Substitutions in a minibinder against GrpE

The target was the bacterial protein GrpE: MTDQTPQDLPNTLPADAAAAADTQAPVADQALAAAELKVAELQDALLRAKAETENMRRRAAEDVLKAGKFGAEKFANAMVPVKDSLEAALADHSSDVATLRSGVELTLKQLQQAFSGAGIEETDPLGEKFDPHRHQAISQIEAPGEPNHVVQVLQKGYLLHERVLRPALVIVSRAAS

The starting design was a 63-residue minibinder: SREEVLSIIADFLDSLDAAGDKYQKRRAKSDDDDDEREAFELYLKRLVDLTEEFKERTDKALS

Modelled complex:
Amino acid sequence: MTDQTPQDLPNTLPADAAAAADTQAPVADQALAAAELKVAELQDALLRAKAETENMRRRAAEDVLKAGKFGAEKFANAMVPVKDSLEAALADHSSDVATLRSGVELTLKQLQQAFSGAGIEETDPLGEKFDPHRHQAISQIEAPGEPNHVVQVLQKGYLLHERVLRPALVIVSRAAS
Amino acid sequence: SREEVLSIIADFLDSLDAAGDKYQKRRAKSDDDDDEREAFELYLKRLVDLTEEFKERTDKALS
């Protein structure tokens, strides 16, 4: 190949081009070596960060699982007195209505405590702005005040922690015509 | 009346037992932890619904 000139200078060069290249070659080699070292360092840091993120995700999933199993056992234990109260009411043939009312009230209190202990939260959003994540609108009616607000709650909603178990069933406002 | 309240209590106990049985069957068929979590959440949702019905029926029967 008769055109095997170095690729760094396409124009004709003076006789001192080789000396200039030799003088700059050690500096360019050091800069390239430093850049390559920095790239390797950043690549290694990226791999470590990715591995740490994966380990954190794995640990978080394990923690959620443990909390879920512990919560199920806690709820089952909280339901024992509920069933005991109901069975006692059925077995007591001498109870009058006032005693039955007291037993029902106790049972409902125990149920509320069991649900609260499991992380269940009731939503009753009368007067709040409609939230499509937590509410399901059946219809709209003309009402005074701000549009897109809950004017009637037909059925309360429930959350488990922050996850929706059941949206509140609502009627929302629209602007009066 | 006393008879209405006792009937409501008996129905509620039966429904609680049925919901518990469904939960245990779903849990026994679960292949992984996400399936077990879903089974428990369905169970909780059912119990919330049953409790509201129980409250409404007893409120009416005791009023």
């Amino acid at each position: 190949m008769t055109d095997q000139t170095p690729q760094d200078l396409p124009n004709t060069l003076p006789a001192d081009a080789a000396a200039a290249a030799d003088t700059q070659a050690p500096v360019a080699d050091q800069a390239l070596a430093a850049a390559e070292l920095k790239v390797a360092e950043l690549q290694d840091a990226l791999l470590r960060a990715k591995a740490e993120t994966e380990n954190m995700r794995r640990r978080a999933a394990e923690d959620v699982l443990k909390a879920g199993k512990f919560g199920a056992e806690k709820f089952a234990n909280a339901m024992v007195p509920v069933k005991d109260s109901l069975e006692a009411a059925l077995a007591d043939h001498s109870s009058d209505v006032a005693t039955l009312r007291s037993g029902v009230e106790l049972t409902l209190k125990q149920l509320q405590q069991a649900f609260s202990g499991a992380g269940i939260e009731e939503t009753d959003p009368l007067g709040e702005k409609f939230d499509p994540h937590r509410h399901q609108a059946i219809s709209q009616i003309e009402a005074p005040g701000e549009p897109n607000h809950v004017v009637q709650v037909l059925q309360k909603g429930y959350l488990l922690h922050e996850r929706v178990l059941r949206p509140a069933l609502v009627i929302v406002s629209r602007a009066a015509s | 009346s006393r008879e209405e309240v006792l009937s409501i209590i008996a129905d509620f106990l039966d429904s609680l037992d049925a919901a518990g049985d469904k939960y245990q069957k779903r849990r026994a068929k679960s292949d992984d932890d996400d399936d077990e979590r879903e089974a428990f959440e369905l169970y909780l949702k059912r119990l919330v619904d049953l409790t509201e019905e129980f409250k409404e029926r007893t409120d009416k029967a005791l009023s």

The binder laid two helices across the site. Its first helix faced the target's Lys83, Leu86, Leu90 and Leu100. Its second ran from the target's Leu65, over a nonpolar surface around Phe75 and Phe115, to Arg101, passing strands that carried Tyr158, Leu160, Arg163 and Arg166. All structures and binding outcomes here were computed rather than measured.

Introducing F12L, L16R, D33E and Y43L into the starting design lowered its predicted affinity. In the first helix, Leu12 no longer reached the target's Leu111, and Arg16 only grazed Met79. In the second, Glu33 kept the contact with the target's Leu65, but Leu43 lost Phe75. Thinner nonpolar packing probably contributed, although no single substitution could be blamed.

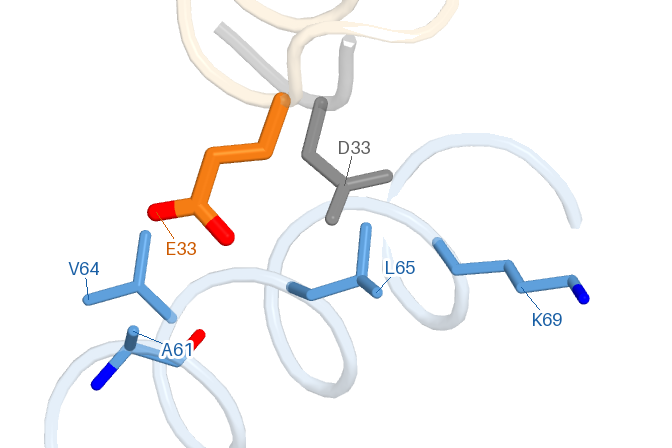
D33E near the target's Leu65 and Lys69, with the old side chain gray, the new one orange and target residues blue. Only one of the repeated predictions is pictured each time, with dashes for its possible hydrogen bonds; only those that persist from model to model count as bonds in the text.

With L16M, E41Q, V48N and L62V, the binder was expected to bind far less avidly. No reliable bound arrangement emerged. The binder's Val48 had rested against the target's Phe115 and Tyr158, a poor setting for a polar amide, and glutamine could not reproduce Glu41's salt bridge to the target's Arg163. Either might have mattered.

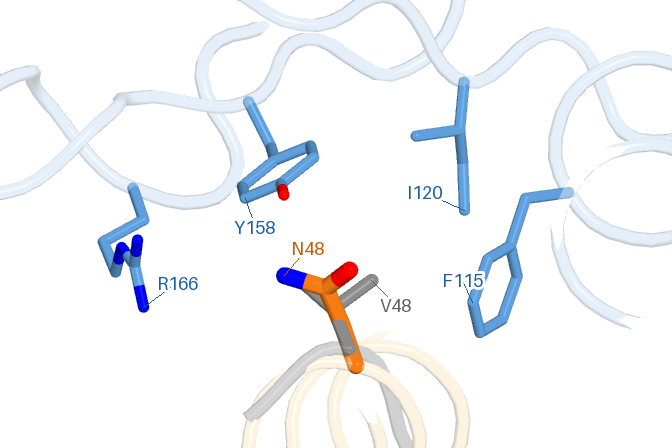
V48N overlaid on the earlier design's pose, with the target's Phe115, Ile120 and Tyr158.

After I9K, L13F, L44A and E52D, the predicted affinity was much lower. The complex could not be modelled with confidence. Lys9 put a charge where isoleucine had met the target's Leu86 and Leu90, while Ala44 removed most of a side chain that had touched Phe75, Ile120 and Leu160. Both were plausible liabilities.

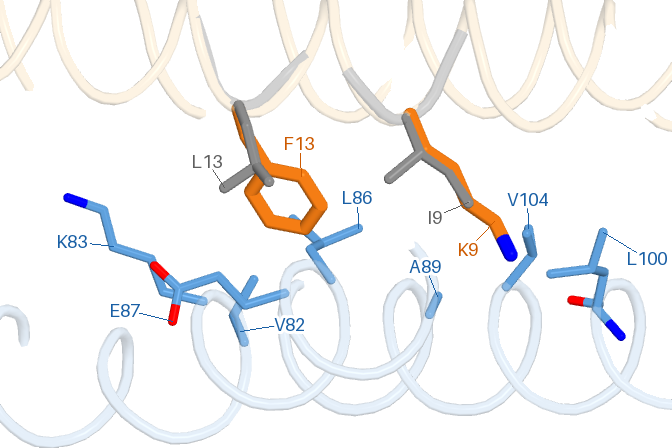
L13F and I9K laid onto the earlier pose, near the target's Leu86, Glu87 and Leu100.

Introducing R2L, D17W, V48I and K55W sharply reduced the computed affinity. The binding geometry was again uncertain. The binder's Arg2 had hydrogen-bonded to the backbone of the target's loop residues His93 and Ser95, which a leucine side chain cannot do. Two bulky tryptophans arrived as well, so the cause remained open.

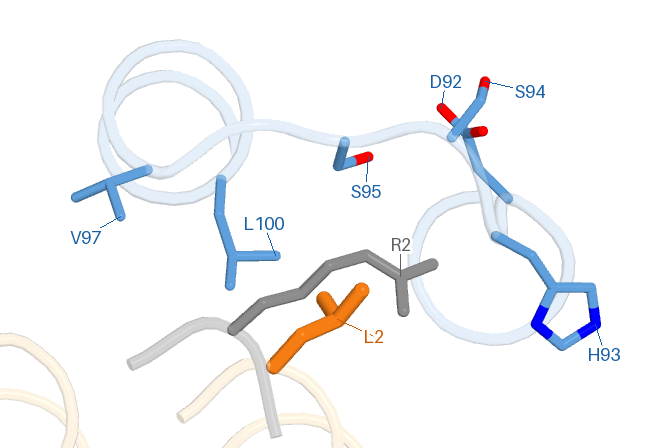
R2L beside the target's His93, Ser95 and Leu100.

With L47K alone, the binder was predicted to bind much less avidly. Leu47, in the middle of the second helix, had packed against the target's Phe75, Met79 and Phe115. Lysine kept only Phe75, and the binder's Phe40 and Tyr43 lost their hold on that ring. Burying a charge without a partner is costly, which probably explains the loss.

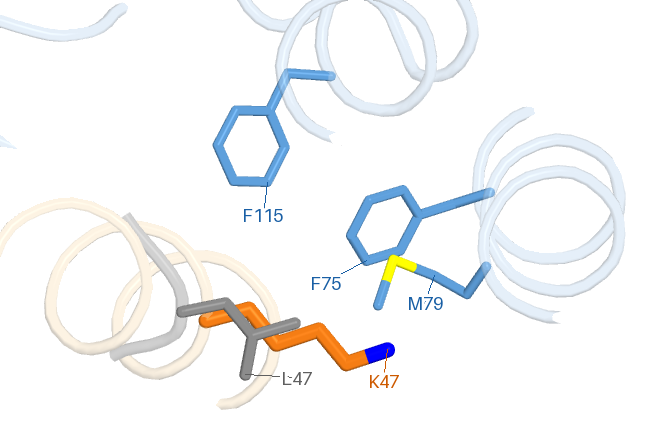
L47K with the target's Phe75, Met79 and Phe115.

After D17N and R27L, both in the first helix, the predicted affinity was higher. Asn17 replaced a salt bridge to the target's Lys83 with a hydrogen bond, and position 27 made no lasting contact before or after. The binder's Glu36 gained a salt bridge to the target's Lys69. These contacts did not clearly explain the gain, but this mutant became the best design so far.

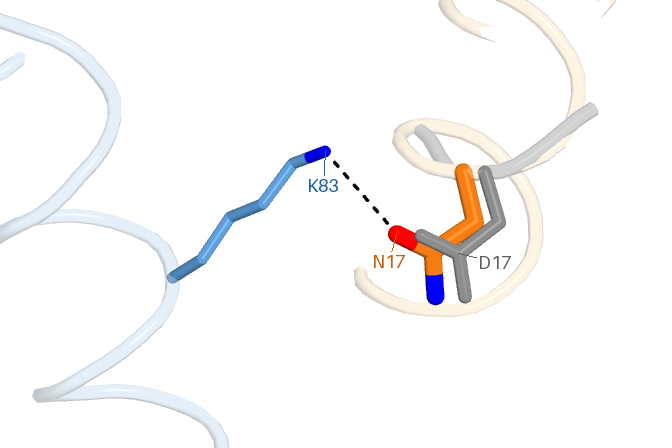
D17N beside the target's Lys83.

Introducing N17S and E41L into that design greatly lowered its modelled affinity. The shorter Ser17 no longer reached the target's Lys83. Leu41 gave up glutamate's salt bridge to the target's Arg163 and its contact with Leu160, touching Leu165 instead. A new nonpolar contact apparently could not make up for the lost polar ones.

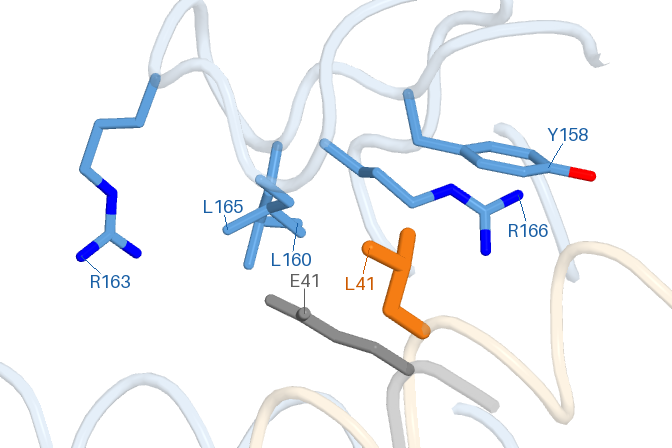
E41L among the target's Leu160, Arg163 and Leu165.

With Y23L, F40L, K45W and L62E, the binder was expected to bind far more weakly. It had no dependable placement on the target. The binder's Phe40 had covered the target's Ala72 and Phe75, and Lys45 had rested on Leu165. Shrinking the former or enlarging the latter might have spoiled the fit of the second helix.

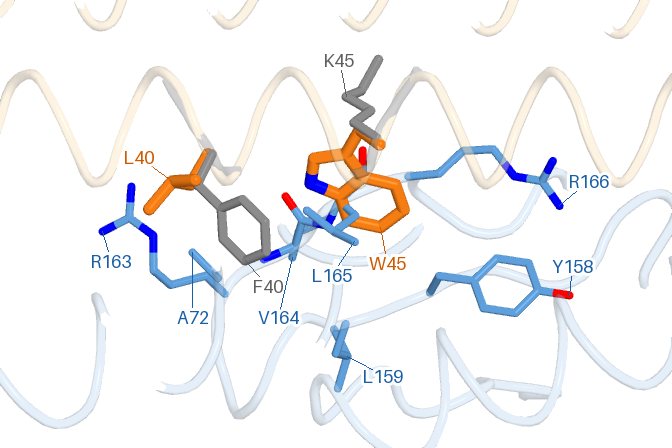
F40L and K45W overlaid on the earlier pose, with the target's Ala72, Tyr158 and Leu165.

After L13K alone, the predicted affinity was higher. Leu13, in the first helix, had touched the target's Lys83, Leu86 and Glu87. Lysine kept only Glu87, and the binder's Asn17 lost its hydrogen bond. A positive charge near that glutamate may have helped, although no salt bridge appeared. Despite its fewer contacts, this mutant became the best design so far.

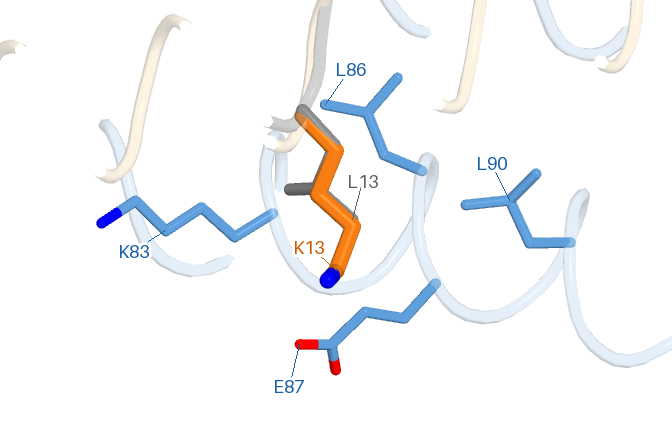
L13K near the target's Lys83, Leu86, Glu87 and Leu90.

Introducing D33Q, E41L, K45A and L62I caused a large fall in computed affinity. All four positions still touched the target. However, Leu41 lacked the salt bridge to the target's Arg163, even though the binder's Glu38 formed one, and Ile62 lost the backbone hydrogen bond to Arg101. Every replacement of Glu41 had accompanied a large loss, suggesting that its charge mattered.

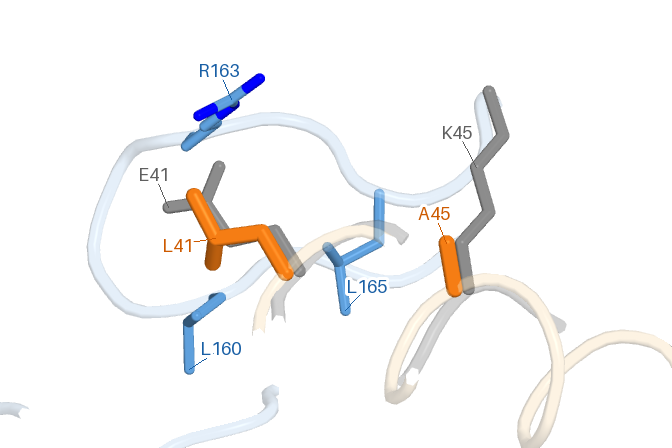
E41L and K45A with the target's Leu160, Arg163 and Leu165.

With S7A, the binder was expected to bind about as before. Neither serine nor alanine at this first-helix position made a stable contact with the target, so there was presumably little to gain or lose. The substitution was not kept.

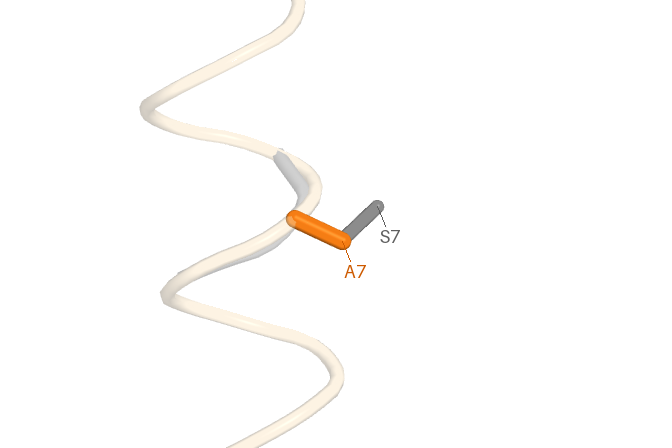
S7A, with no target residue close enough to be drawn.

After F12L and L47M, the predicted affinity was about the same. Leu12 again lost the target's Leu111, while the binder's Ile9, Lys13 and Phe40 picked up contacts. Met47 preserved the packing against the target's Phe75, Met79 and Phe115, as might be expected of a flexible, uncharged side chain close to leucine in size. Neither substitution was kept at this stage.

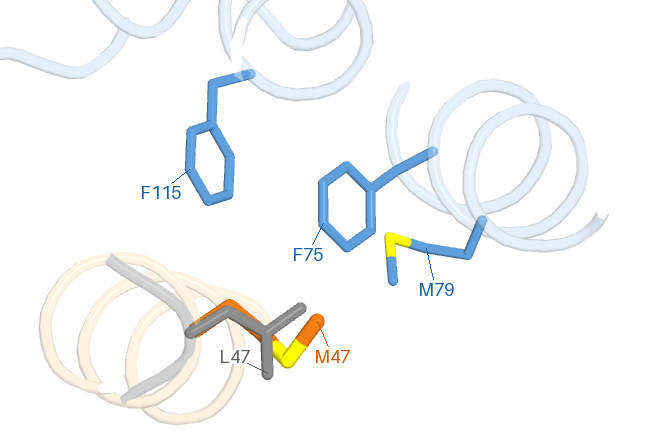
L47M with the target's Phe75, Met79 and Phe115.

Introducing F12L and V48I left the modelled affinity essentially unchanged. Leu12 held only the target's Leu86, while the larger Ile48 added Ile120 to its contacts with Phe115 and Tyr158. The binder's Glu41 and Glu52 lost some packing against the target's strands, so gains and losses may have cancelled. The best design so far stood.

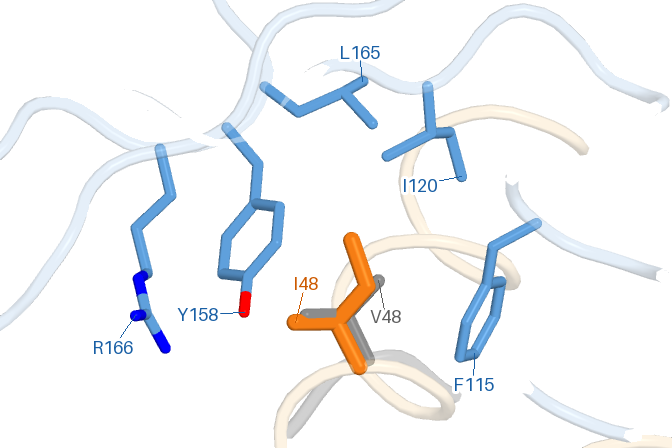
V48I among the target's Phe115, Ile120 and Tyr158.

With L44F and L62I, the binder was predicted to bind much less avidly. Phe44 kept leucine's contacts and added the target's Ala118, and Ile62 retained its interactions with Arg101, but the binder's Leu47 lost Met79. The larger ring may have disturbed how the helix sat, though L62I could not be excluded. More contacts did not guarantee a better prediction.

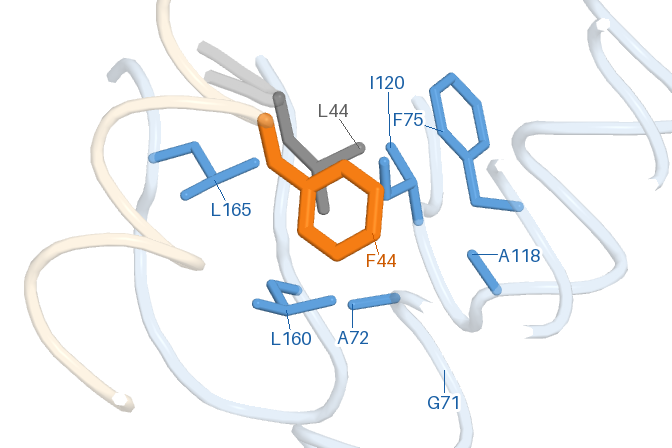
L44F among the target's Phe75, Ala118, Ile120 and Leu160.

After L6P, F12S, E52G and L62V, the predicted affinity was about the same. The binder, however, sat in a different orientation. Position 6 moved from the target's Leu100 to Leu160 and Leu165, Ser12 met Phe115, and Gly52 and Val62 only brushed the surface. The result therefore said little about tolerance in the original arrangement, and the mutant was set aside.

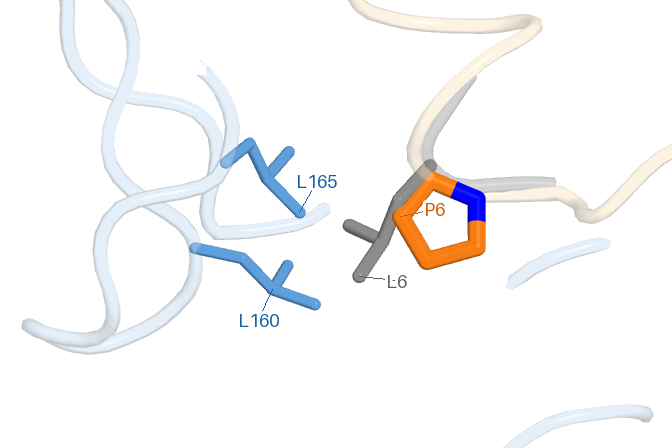
L6P near the target's Leu160 and Leu165, with the old binder laid onto the new pose.

Introducing L16I, R37E, L47M and V48I raised the predicted affinity. Ile16 traded the target's Met79 for Lys83, Met47 kept leucine's contacts, and Ile48 added Ile120. The binder's Arg37 had sat near the target's like-charged Arg163, whereas Glu37 formed a salt bridge with it. Turning repulsion into attraction was an appealing explanation, since L47M and V48I had each appeared in a neutral mutant, but R37E was never tested alone. All four were kept.

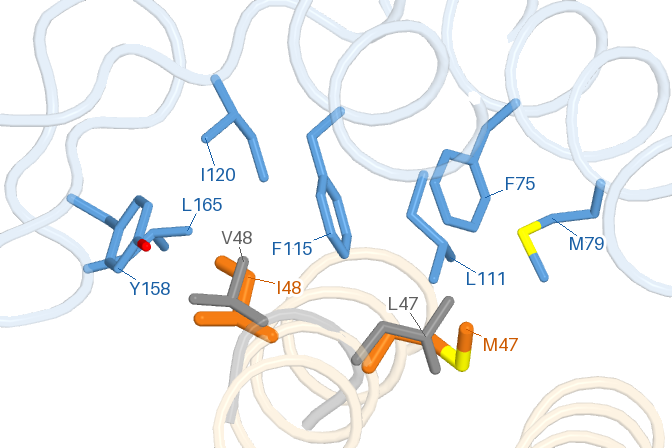
V48I and L47M with the target's Phe75, Met79, Phe115, Ile120 and Tyr158.

That mutant was the best design overall, carrying L13K, L16I, D17N, R27L, R37E, L47M and V48I. Its interface was modelled with confidence, and its predicted binding was far stronger than at the start.

Its sequence was: SREEVLSIIADFKDSINAAGDKYQKRLAKSDDDDDEEEAFELYLKRMIDLTEEFKERTDKALS

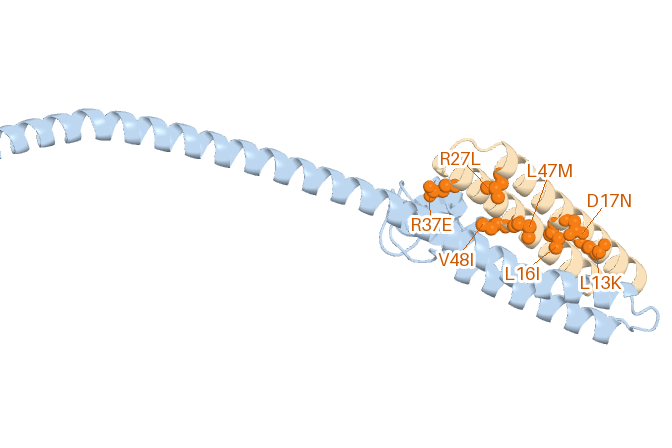
The whole final complex, with the target pale blue, the binder pale orange and side chains that differ from the start as orange spheres.

The predictions favored a nonpolar face on the binder's second helix against the target's Phe75, Met79, Phe115 and Ile120: phenylalanine at 40, leucine at 44, leucine or methionine at 47, and valine or isoleucine at 48. Around it they favored acidic side chains facing the target's basic residues, with Glu37 and Glu41 toward Arg163, Asp49 and Glu52 toward Arg166, and Asp33 and Glu36 toward Lys69.

On the first helix, the favored design had nonpolar residues at 5, 6, 9 and 12 against the target's Leu86, Leu90, Leu100 and Leu111, lysine at 13 near Glu87, and asparagine at 17 near Lys83. At the binder's ends, Arg2 and Leu62 hydrogen-bonded to the target's loop and to Arg101, respectively.

The predictions argued most directly against lysine at 47. With less certainty, because these changes came in groups, they also argued against removing the charge at 41, making 44 much smaller or larger, and placing a positive charge next to the target's Arg163.